# Editing a nanobody against a bacterial nuclease domain

The target is a bacterial protein containing a Phage-Barnase-EndoU-ColicinE5/D-RelE like nuclease 4 domain.

Target sequence, possibly a single domain: MANILDAQKAFSKLLDIEYQFVLGRKDKTVSLTIEFQKYHFFHLAGLQYLKDLSRLFIPAEGVYNQIESGQLPVSYIESSNNYDYIKGRVEYLPTLEYIFDSNDTIFKYNPELQAFSVIEADFLLRNEINKVPIFLFLSKDKNKKYFCKTFFPQGKKDYTERQTKWTVLFKKKIVKSTNTETVLYKNKNFEVK

The site spans helices (including Tyr49, Asp84, Tyr85 and Arg89), a strand (Phe152, Pro153) and loops bearing Lys51, Asn82, Phe116, Val118, Lys156 and Lys157.

Starting nanobody, the binder: DVQLQASGGGSVQAGGSLRLSCVASQNIFGLDAVGWYRQVPGSQRERVALIVFDNIFYAGSVEGRFTISRDNAKNSIYLQMNNLKPEDSAVYYCRAFLNDFYWGQGTQVTVSS

A model of the two together, with the target as the first chain:
């Protein structure tokens, strides 16, 4: 099972990746650019739950760097009395690249339709790993690009219920260091210019 | 802030059952991380049951005997405690997360042999 360092290593590969979607519904289109930054890792891994670990009370990018370097060892993170709150996300985090490479169901997310949830996000992506549904929540960052704010496997609640589905018209993956582009999906009627 | 009110404690004989309730008293939106904890005098609070994004975890000492659940219509979380033992005697606290952790007031559970 993946630990926090395994999750950080997997996430580090995403720092060089950008995903671009074109979504459609009726006569409207929306373009999304999804990227990953070091400071996104903190909330995505659920480290905000580890309030008993005083060494995490530094900027989120600093936490990422200290996990990468081993200054915050796996044993320290796992010593938290609250580790169970994040265990599921940490174990699934290495699958994020696979999920973004393969998924196709996207919803415009309305948090007012979800009882017992405080998740604030703009879009909800649903995919599967080993037949387990996984929900990913996308929010706009300060640079107008989107990021995966949180994600988790489905328990009893279906977060897609009553949410408005948008059709993926076009999807590509960009490896920034090599400027390599891969078209992951293109609707037959979509014209790339 | 989240304000939580736990209730349903009391005295029962060993083998008995109790149902604890915890209601959020203001903000009527969902809580994605909630749990029940207990504390005996002189000890730290220990986790009994936890829900995180609908995934449920139990302490080994209560698994099979206790059930955590939610009722969205009543904005409430429950702990059904069956086959109670004297070692289950404690003050029980509900807990929720909203950018930080919040605790409810304790409710006493006393199990006599």
């Amino acid at each position: 099972m993946a630990n926090i360092l395994d999750a950080q290593k997997a996430f580090s590969k995403l720092l060089d990746i950008e995903y671009q979607f074109v979504l459609g519904r009726k006569d409207k289109t929306v373009s999304l650019t999804i990227e990953f930054q070091k400071y996104h890792f903190f909330h995505l891994a659920g480290l905000q739950y580890l309030k008993d670990l005083s060494r995490l009370f530094i900027p989120a990018e600093g936490v990422y760097n200290q996990i990468e370097s081993g200054q915050l060892p796996v044993s320290y993170i796992e010593s938290s009395n609250n580790y169970d709150y994040i265990k599921g996300r940490v174990e699934y985090l290495p699958t994020l690249e696979y999920i973004f490479d393969s998924n196709d169901t996207i919803f415009k997310y309305n948090p007012e339709l979800q009882a017992f949830s405080v998740i604030e996000a703009d879009f909800l992506l649903r995919n599967e790993i080993n037949k387990v549904p996984i929900f990913l929540f996308l929010s706009k960052d300060k640079n107008k690009k989107y990021f995966c704010k949180t994600f988790f496997p489905q328990g009893k609640k279906d977060y897609t219920e009553r949410q408005t589905k948008w059709t993926v018209l076009f999807k590509k993956k960009i490896v920034k260091s090599t400027n390599t582009e891969t078209v992951l999906y293109k609707n037959k009627n979509f014209e790339v210019k | 802030d989240v304000q939580l009110q736990a209730s349903g404690g009391g005295s029962v004989q060993a083998g008995g059952s109790l149902r604890l309730s915890c209601v959020a008293s203001q903000n009527i939106f969902g809580l994605d991380a909630v749990g029940w904890y207990r504390q005996v005098p002189g000890s730290q609070r220990e986790r009994v049951a936890l829900i995180v994004f609908d995934n449920i975890f139990y302490a080994g000492s209560v698994e099979g005997r206790f059930t955590i659940s939610r009722d969205n219509a009543k904005n409430s979380i429950y702990l059904q405690m069956n086959n109670l033992k004297p070692e289950d005697s404690a003050v029980y606290y509900c807990r929720a997360f909203l950018n930080d952790f919040y605790w409810g007031q304790g409710t006493q559970v006393t199990v006599s042999s």

Both chains are numbered sequentially, without an antibody scheme. Every structure and effect on binding here comes from computation, not experiment. Each design is built from and compared with the reference, the best design so far.

## Design 1

The starting binder has no reliable placement on the target. Is binding lost with Asp32→Glu/Phe57→Tyr, in CDR1 and CDR2?

No, it is predicted to be gained, and this design becomes the reference. Glu32 lies against target Tyr49 and hydrogen-bonds to it, while Tyr57 makes no lasting contact. Glutamate's longer reach may help, though neither edit is tested alone.

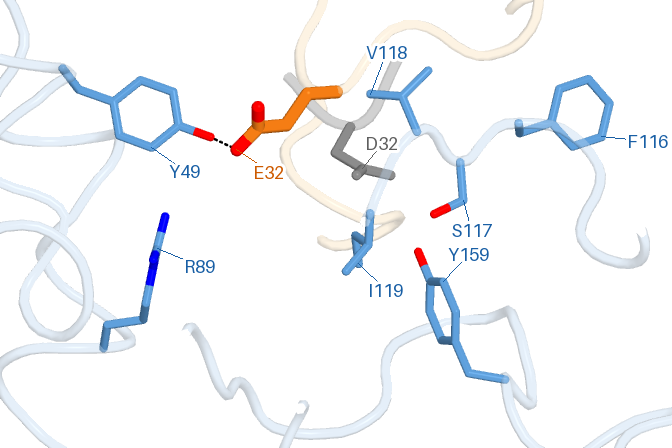
Asp32→Glu near target Tyr49 and Arg89, with the old side chain gray, the new one orange and target residues blue. The close-ups each come from a single predicted structure, whose polar contacts are dashed; the text counts only contacts that most of the models share.

## Design 2

Binder Phe29 (CDR1) grazes target Val118, and Phe97 (CDR3) rests on target Tyr49. Does Phe29→Asp/Phe97→Leu compromise recognition?

Yes, predicted recognition is severely compromised, and no dependable complex forms. In this background, removing both rings may cost more than the replacements return.

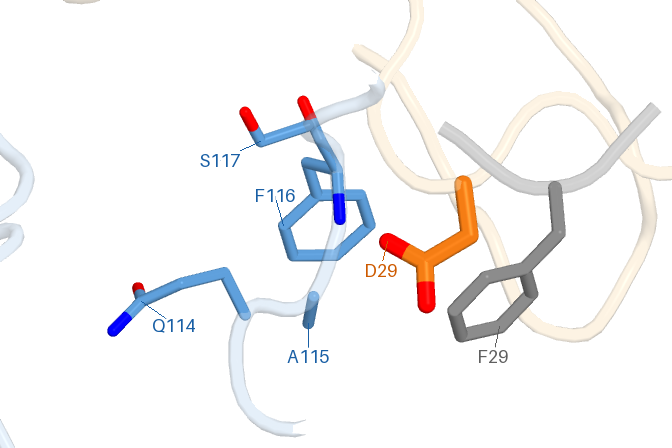
Phe29→Asp, overlaid on the reference pose near target Ala115 and Phe116.

## Design 3

Binder Gly30 (CDR1) skims target residues 116–118. In CDR3, Arg95 hydrogen-bonds to target Asn82 and Asp100 brushes target Lys51. Does the Gly30→Lys/Arg95→Lys/Asp100→Ser design hold on as well as before?

No, it is predicted to hold on far less well, with no clear placement. The shorter Lys95 may miss the hydrogen bond, and added positive charge probably suits this lysine-rich site poorly.

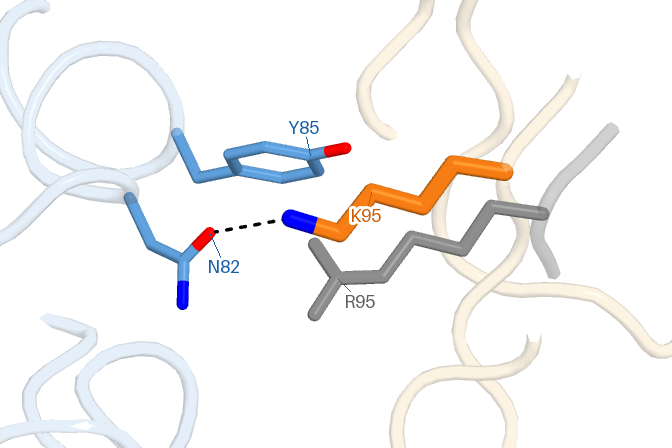
Arg95→Lys beside target Asn82 and Tyr85.

## Design 4

Binder Gly30 makes only glancing contact, whereas Ala33 (CDR1) sits against target Tyr85 and Phe53 (CDR2) against target Ile119 and Phe152. How does Gly30→Val/Ala33→Arg/Phe53→Ile change binding?

It sharply erodes predicted binding, leaving the contacts unresolved. Arginine may be too large for alanine's space, and isoleucine may fit less well than a flat ring.

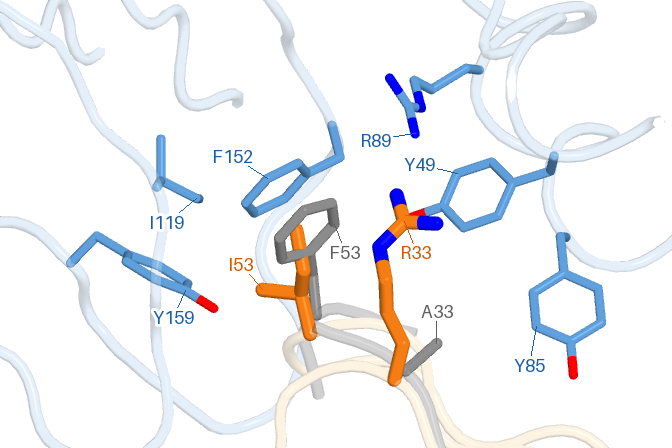
Phe53→Ile/Ala33→Arg, overlaid on the reference pose near target Tyr85, Ile119 and Phe152.

## Design 5

Binder Leu31 (CDR1) has no steady partner, Glu32 hydrogen-bonds to target Tyr49, and Asp100 just reaches target Lys51. How would you characterise the impact of Leu31→Phe/Glu32→Asp/Asp100→Pro on the bound state?

The modelled bound state is greatly destabilised and loses its definition. Shortening the acid at 32 may put its partner out of reach, and proline may distort CDR3.

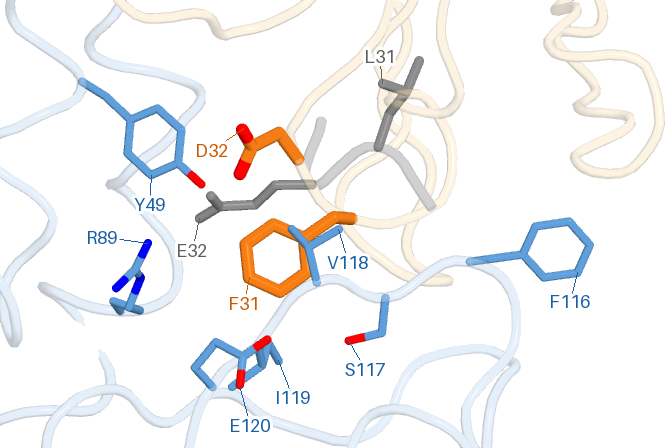
Glu32→Asp/Leu31→Phe, overlaid on the reference pose near target Tyr49, Arg89 and Val118.

## Design 6

Binder Phe29 and Gly30 lightly touch the target's Val118 loop, and Asp54 (CDR2) lies against target Lys157. Is binding lost with Phe29→Tyr/Gly30→Leu/Asp54→Tyr?

Yes, predicted binding declines steeply, and no credible pose remains. Losing an acid beside a lysine is a plausible cause, as is extra bulk in CDR1.

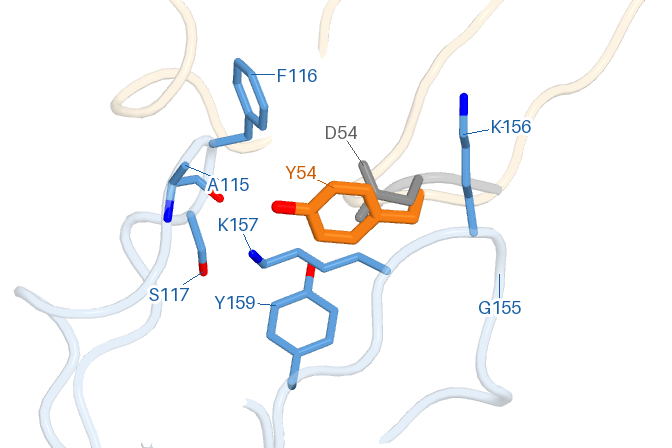
Asp54→Tyr, overlaid on the reference pose near target Lys156 and Lys157.

## Design 7

In CDR2, Leu50 presses on target Asp84 and Tyr85, and Asn55 hydrogen-bonds to the backbone of target Pro153. Does Leu50→Val/Asn55→Ser compromise recognition?

Yes, computed recognition suffers badly, and the binder's position becomes uncertain. Both replacements keep the general chemistry but are shorter, so they may fall short of their partners.

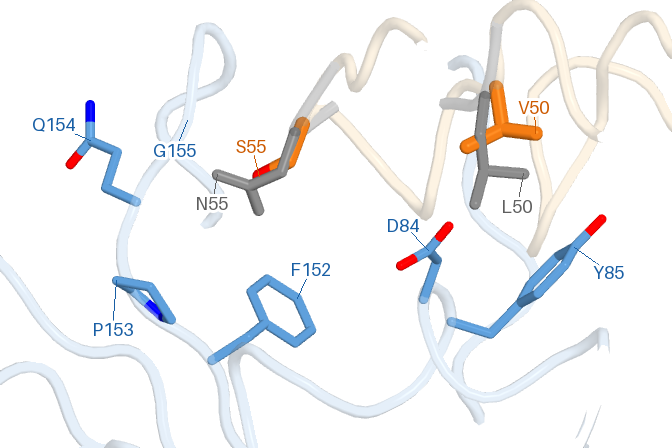
Leu50→Val/Asn55→Ser, overlaid on the reference pose near target Asp84, Tyr85 and Pro153.

## Design 8

Binder Leu31 lacks a regular contact, while Phe53 meets target Ile119 and Phe152. Does the Leu31→Ser/Phe53→Leu design hold on as well as before?

No, it is expected to hold on less well. Leu53 keeps Phe152 but loses Ile119, and binder Leu50 leaves target Asp84. Ser31 grazes target Val118, binder Glu32 settles against that valine, and the backbone of binder Asn99 hydrogen-bonds to target Lys51. These gains apparently fail to repay the lost packing.

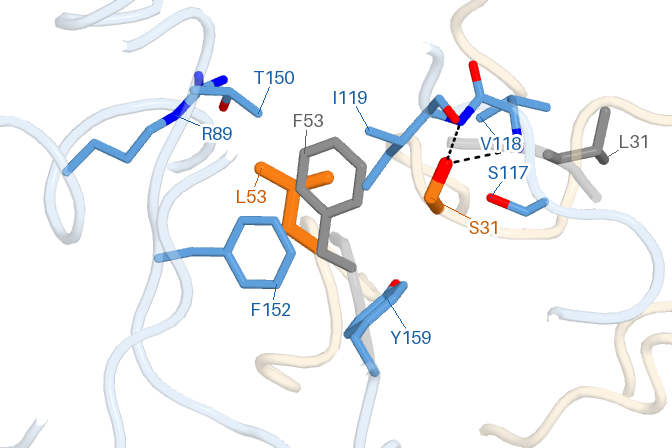
Phe53→Leu/Leu31→Ser beside target Val118, Ile119 and Phe152.

## Design 9

Binder Phe29 brushes target Val118, and Leu50 contacts target Asp84 and Tyr85. How does Phe29→His/Leu50→Gln change binding?

It heavily erodes modelled binding, with no trustworthy arrangement left. Polar glutamine may cover the Tyr85 ring less well than leucine, though histidine could also contribute.

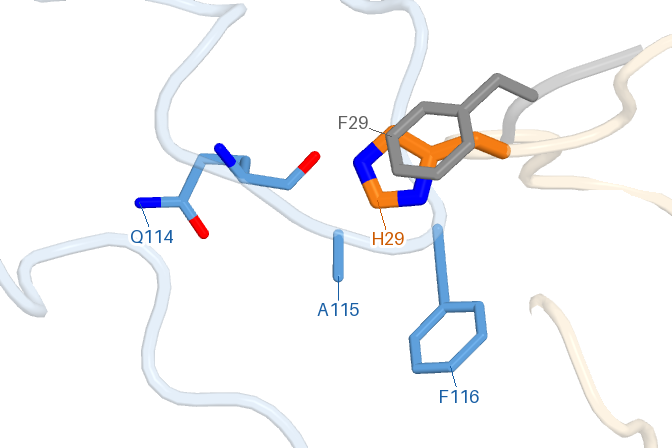
Phe29→His, overlaid on the reference pose near target Gln114, Ala115 and Phe116.

## Design 10

Binder Ala33 and Phe97 lean on target Tyr85 and Tyr49, respectively. What does Ala33→Gly/Phe97→Leu do to the bound state?

The predicted bound state is strongly destabilised, and its contacts cannot be assigned. Glycine removes the methyl group facing Tyr85 and may loosen CDR1, but its effect cannot be separated from leucine's.

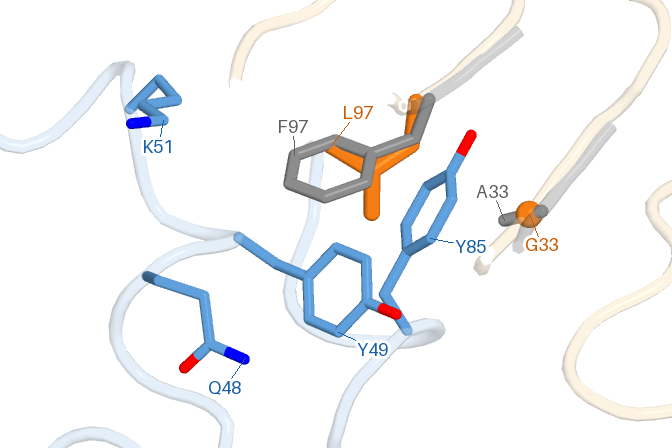
Phe97→Leu/Ala33→Gly, overlaid on the reference pose near target Tyr49 and Tyr85.

## Design 11

Binder Leu31 has no consistent partner, whereas Arg95 hydrogen-bonds to target Asn82. Is binding lost with Leu31→Arg/Arg95→Asn?

Yes, computed binding declines drastically, without a settled pose. Asparagine probably cannot span the gap that Arg95 bridges, and Arg31 may face repulsion from target lysines.

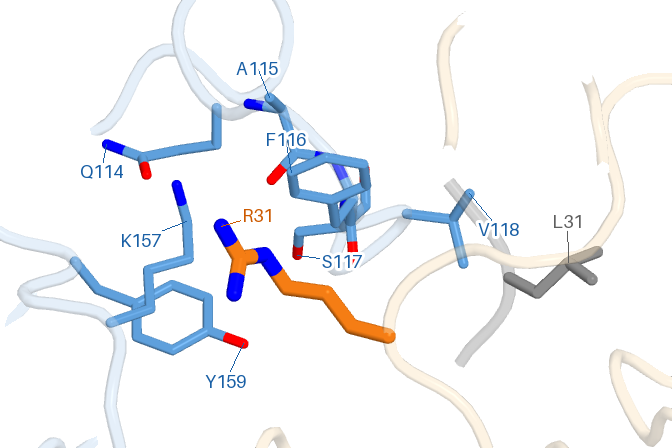
Leu31→Arg, overlaid on the reference pose near target Phe116, Val118 and Lys157.

## Design 12

Binder Phe29 and Asp100 skim target Val118 and Lys51, respectively, and Asn55 bonds to the target backbone at Pro153. Does Phe29→His/Asn55→Gly/Asp100→Val compromise recognition?

Yes, predicted recognition is much poorer, and no convincing complex emerges. Losing both a hydrogen-bonding side chain and an acid near a lysine may explain it.

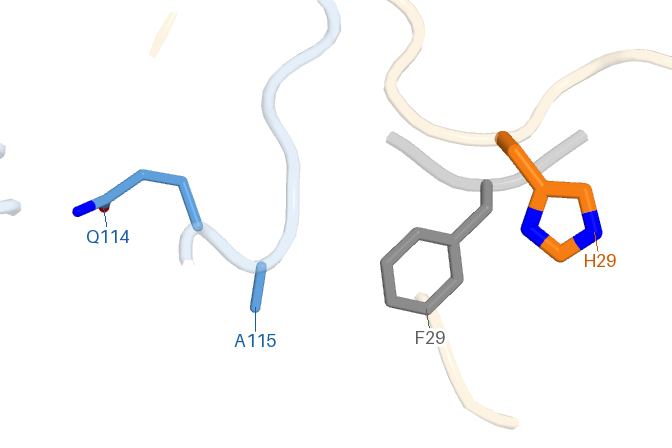
Phe29→His, overlaid on the reference pose near target Gln114 and Ala115.

## Design 13

Binder Gly30 grazes the target's Val118 loop, Phe53 lies on target Ile119 and Phe152, and Phe97 on target Tyr49. Does the Gly30→Ser/Phe53→Asn/Phe97→Ile design hold on as well as before?

No, its predicted hold is far weaker and its placement unclear. Asparagine is likely a poor match for the hydrophobic patch, although the other edits may share responsibility.

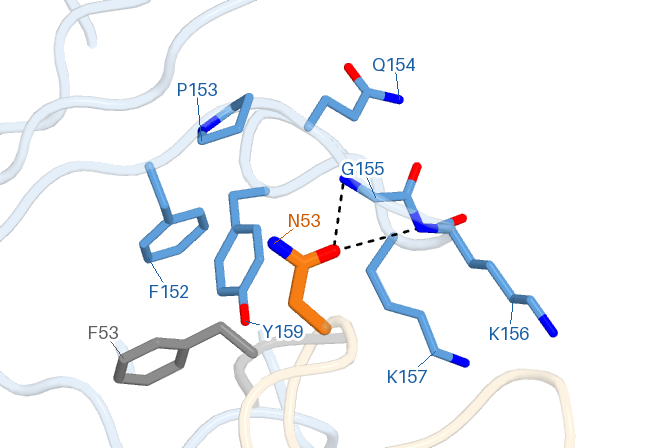
Phe53→Asn beside target Phe152, Pro153 and Gly155.

## Design 14

Binder Phe29 and Gly30 only brush the target's Val118 loop, while Phe97 rests on target Tyr49. How does Phe29→Asp/Gly30→Asp/Phe97→Leu change binding?

It greatly boosts predicted binding, and this design becomes the reference. The pose shifts: Asp29 lies against target Lys156, Asp30 forms a salt bridge with target Lys157, and Leu97 contacts target Tyr49 and Tyr85. Binder Phe53 trades target Ile119 for Pro153 and Gly155, binder Tyr57 reaches target Asp84, and binder Glu32 leaves Tyr49.

Design 2 differs only in lacking Gly30→Asp, so that edit makes the difference in this background, probably by anchoring CDR1 to the lysine loop. Whether it would help alone is untested.

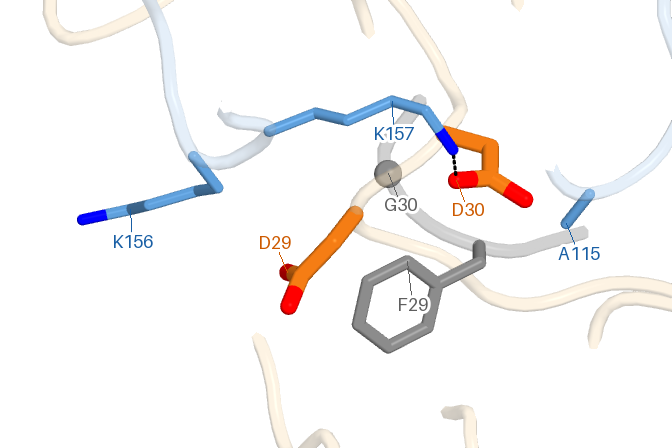
Gly30→Asp/Phe29→Asp near target Lys156 and Lys157, with the earlier binder overlaid on this design's pose.

## Design 15

Binder Ile28 (CDR1) has no stable contact, Ala33 touches target Tyr85, and Leu98 (CDR3) sits on target Val118. How would you characterise the impact of Ile28→Val/Ala33→Gly/Leu98→Tyr on the bound state?

The modelled bound state is severely destabilised, with no reliable geometry. Ala33→Gly also appears in Design 10, suggesting that the methyl matters, but tyrosine could equally crowd Val118.

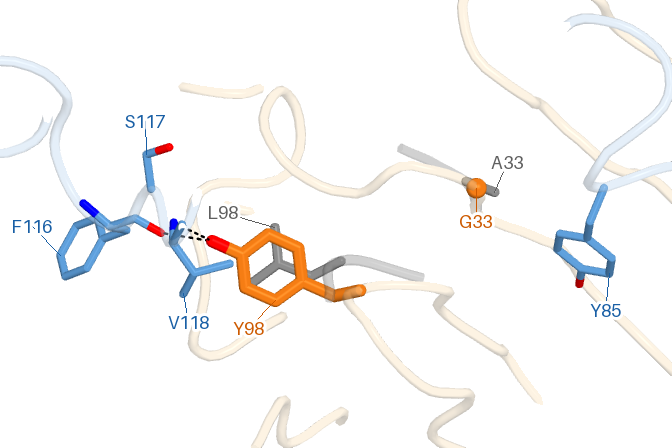
Leu98→Tyr/Ala33→Gly, overlaid on the reference pose near target Tyr85 and Val118.

## What the target wants

Design 14 is the best overall, carrying Phe29→Asp/Gly30→Asp/Asp32→Glu/Phe57→Tyr/Phe97→Leu. It is predicted to bind far better than the start, with moderate confidence in the modelled interface.

Final sequence: DVQLQASGGGSVQAGGSLRLSCVASQNIDDLEAVGWYRQVPGSQRERVALIVFDNIYYAGSVEGRFTISRDNAKNSIYLQMNNLKPEDSAVYYCRALLNDFYWGQGTQVTVSS

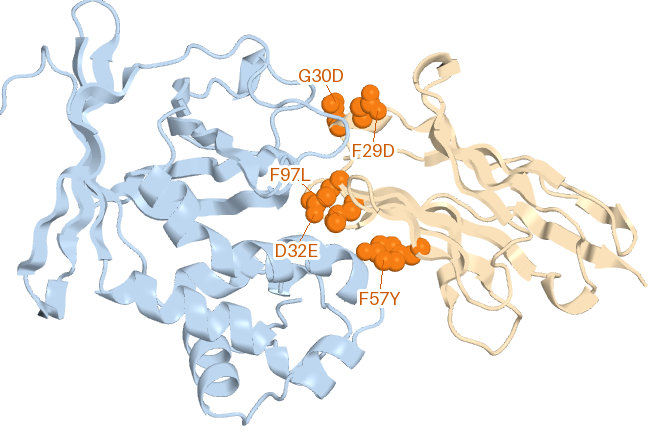
The whole final complex, with the target pale blue, the binder pale orange and side chains that differ from the start as orange spheres.

The predictions favor acids facing the target's basic residues. The clearest case is binder Asp30 with Lys157. Binder Glu32, Asp54 and Asp100 also form salt bridges, with target Arg89, Lys156 and Lys51, respectively.

They also favor a nonpolar cradle for target Tyr85, built from binder Ala33, Leu50, Val52, Leu97 and Phe101, with hydrogen bonds from binder Tyr37 and Arg95. Arg95 also bonds to target Asn82, and framework Arg47 pairs with target Asp84. An aromatic ring at binder position 53 appears to suit target Phe152, and leucine at 98 to suit target Val118.

Designs that add positive charge to CDR1, resize Ala33, remove the acid at 54, or shorten the side chains at 50, 53, 55 or 95 are all predicted to bind less well. Those edits always come in combinations, so avoiding each is a precaution rather than a firm rule.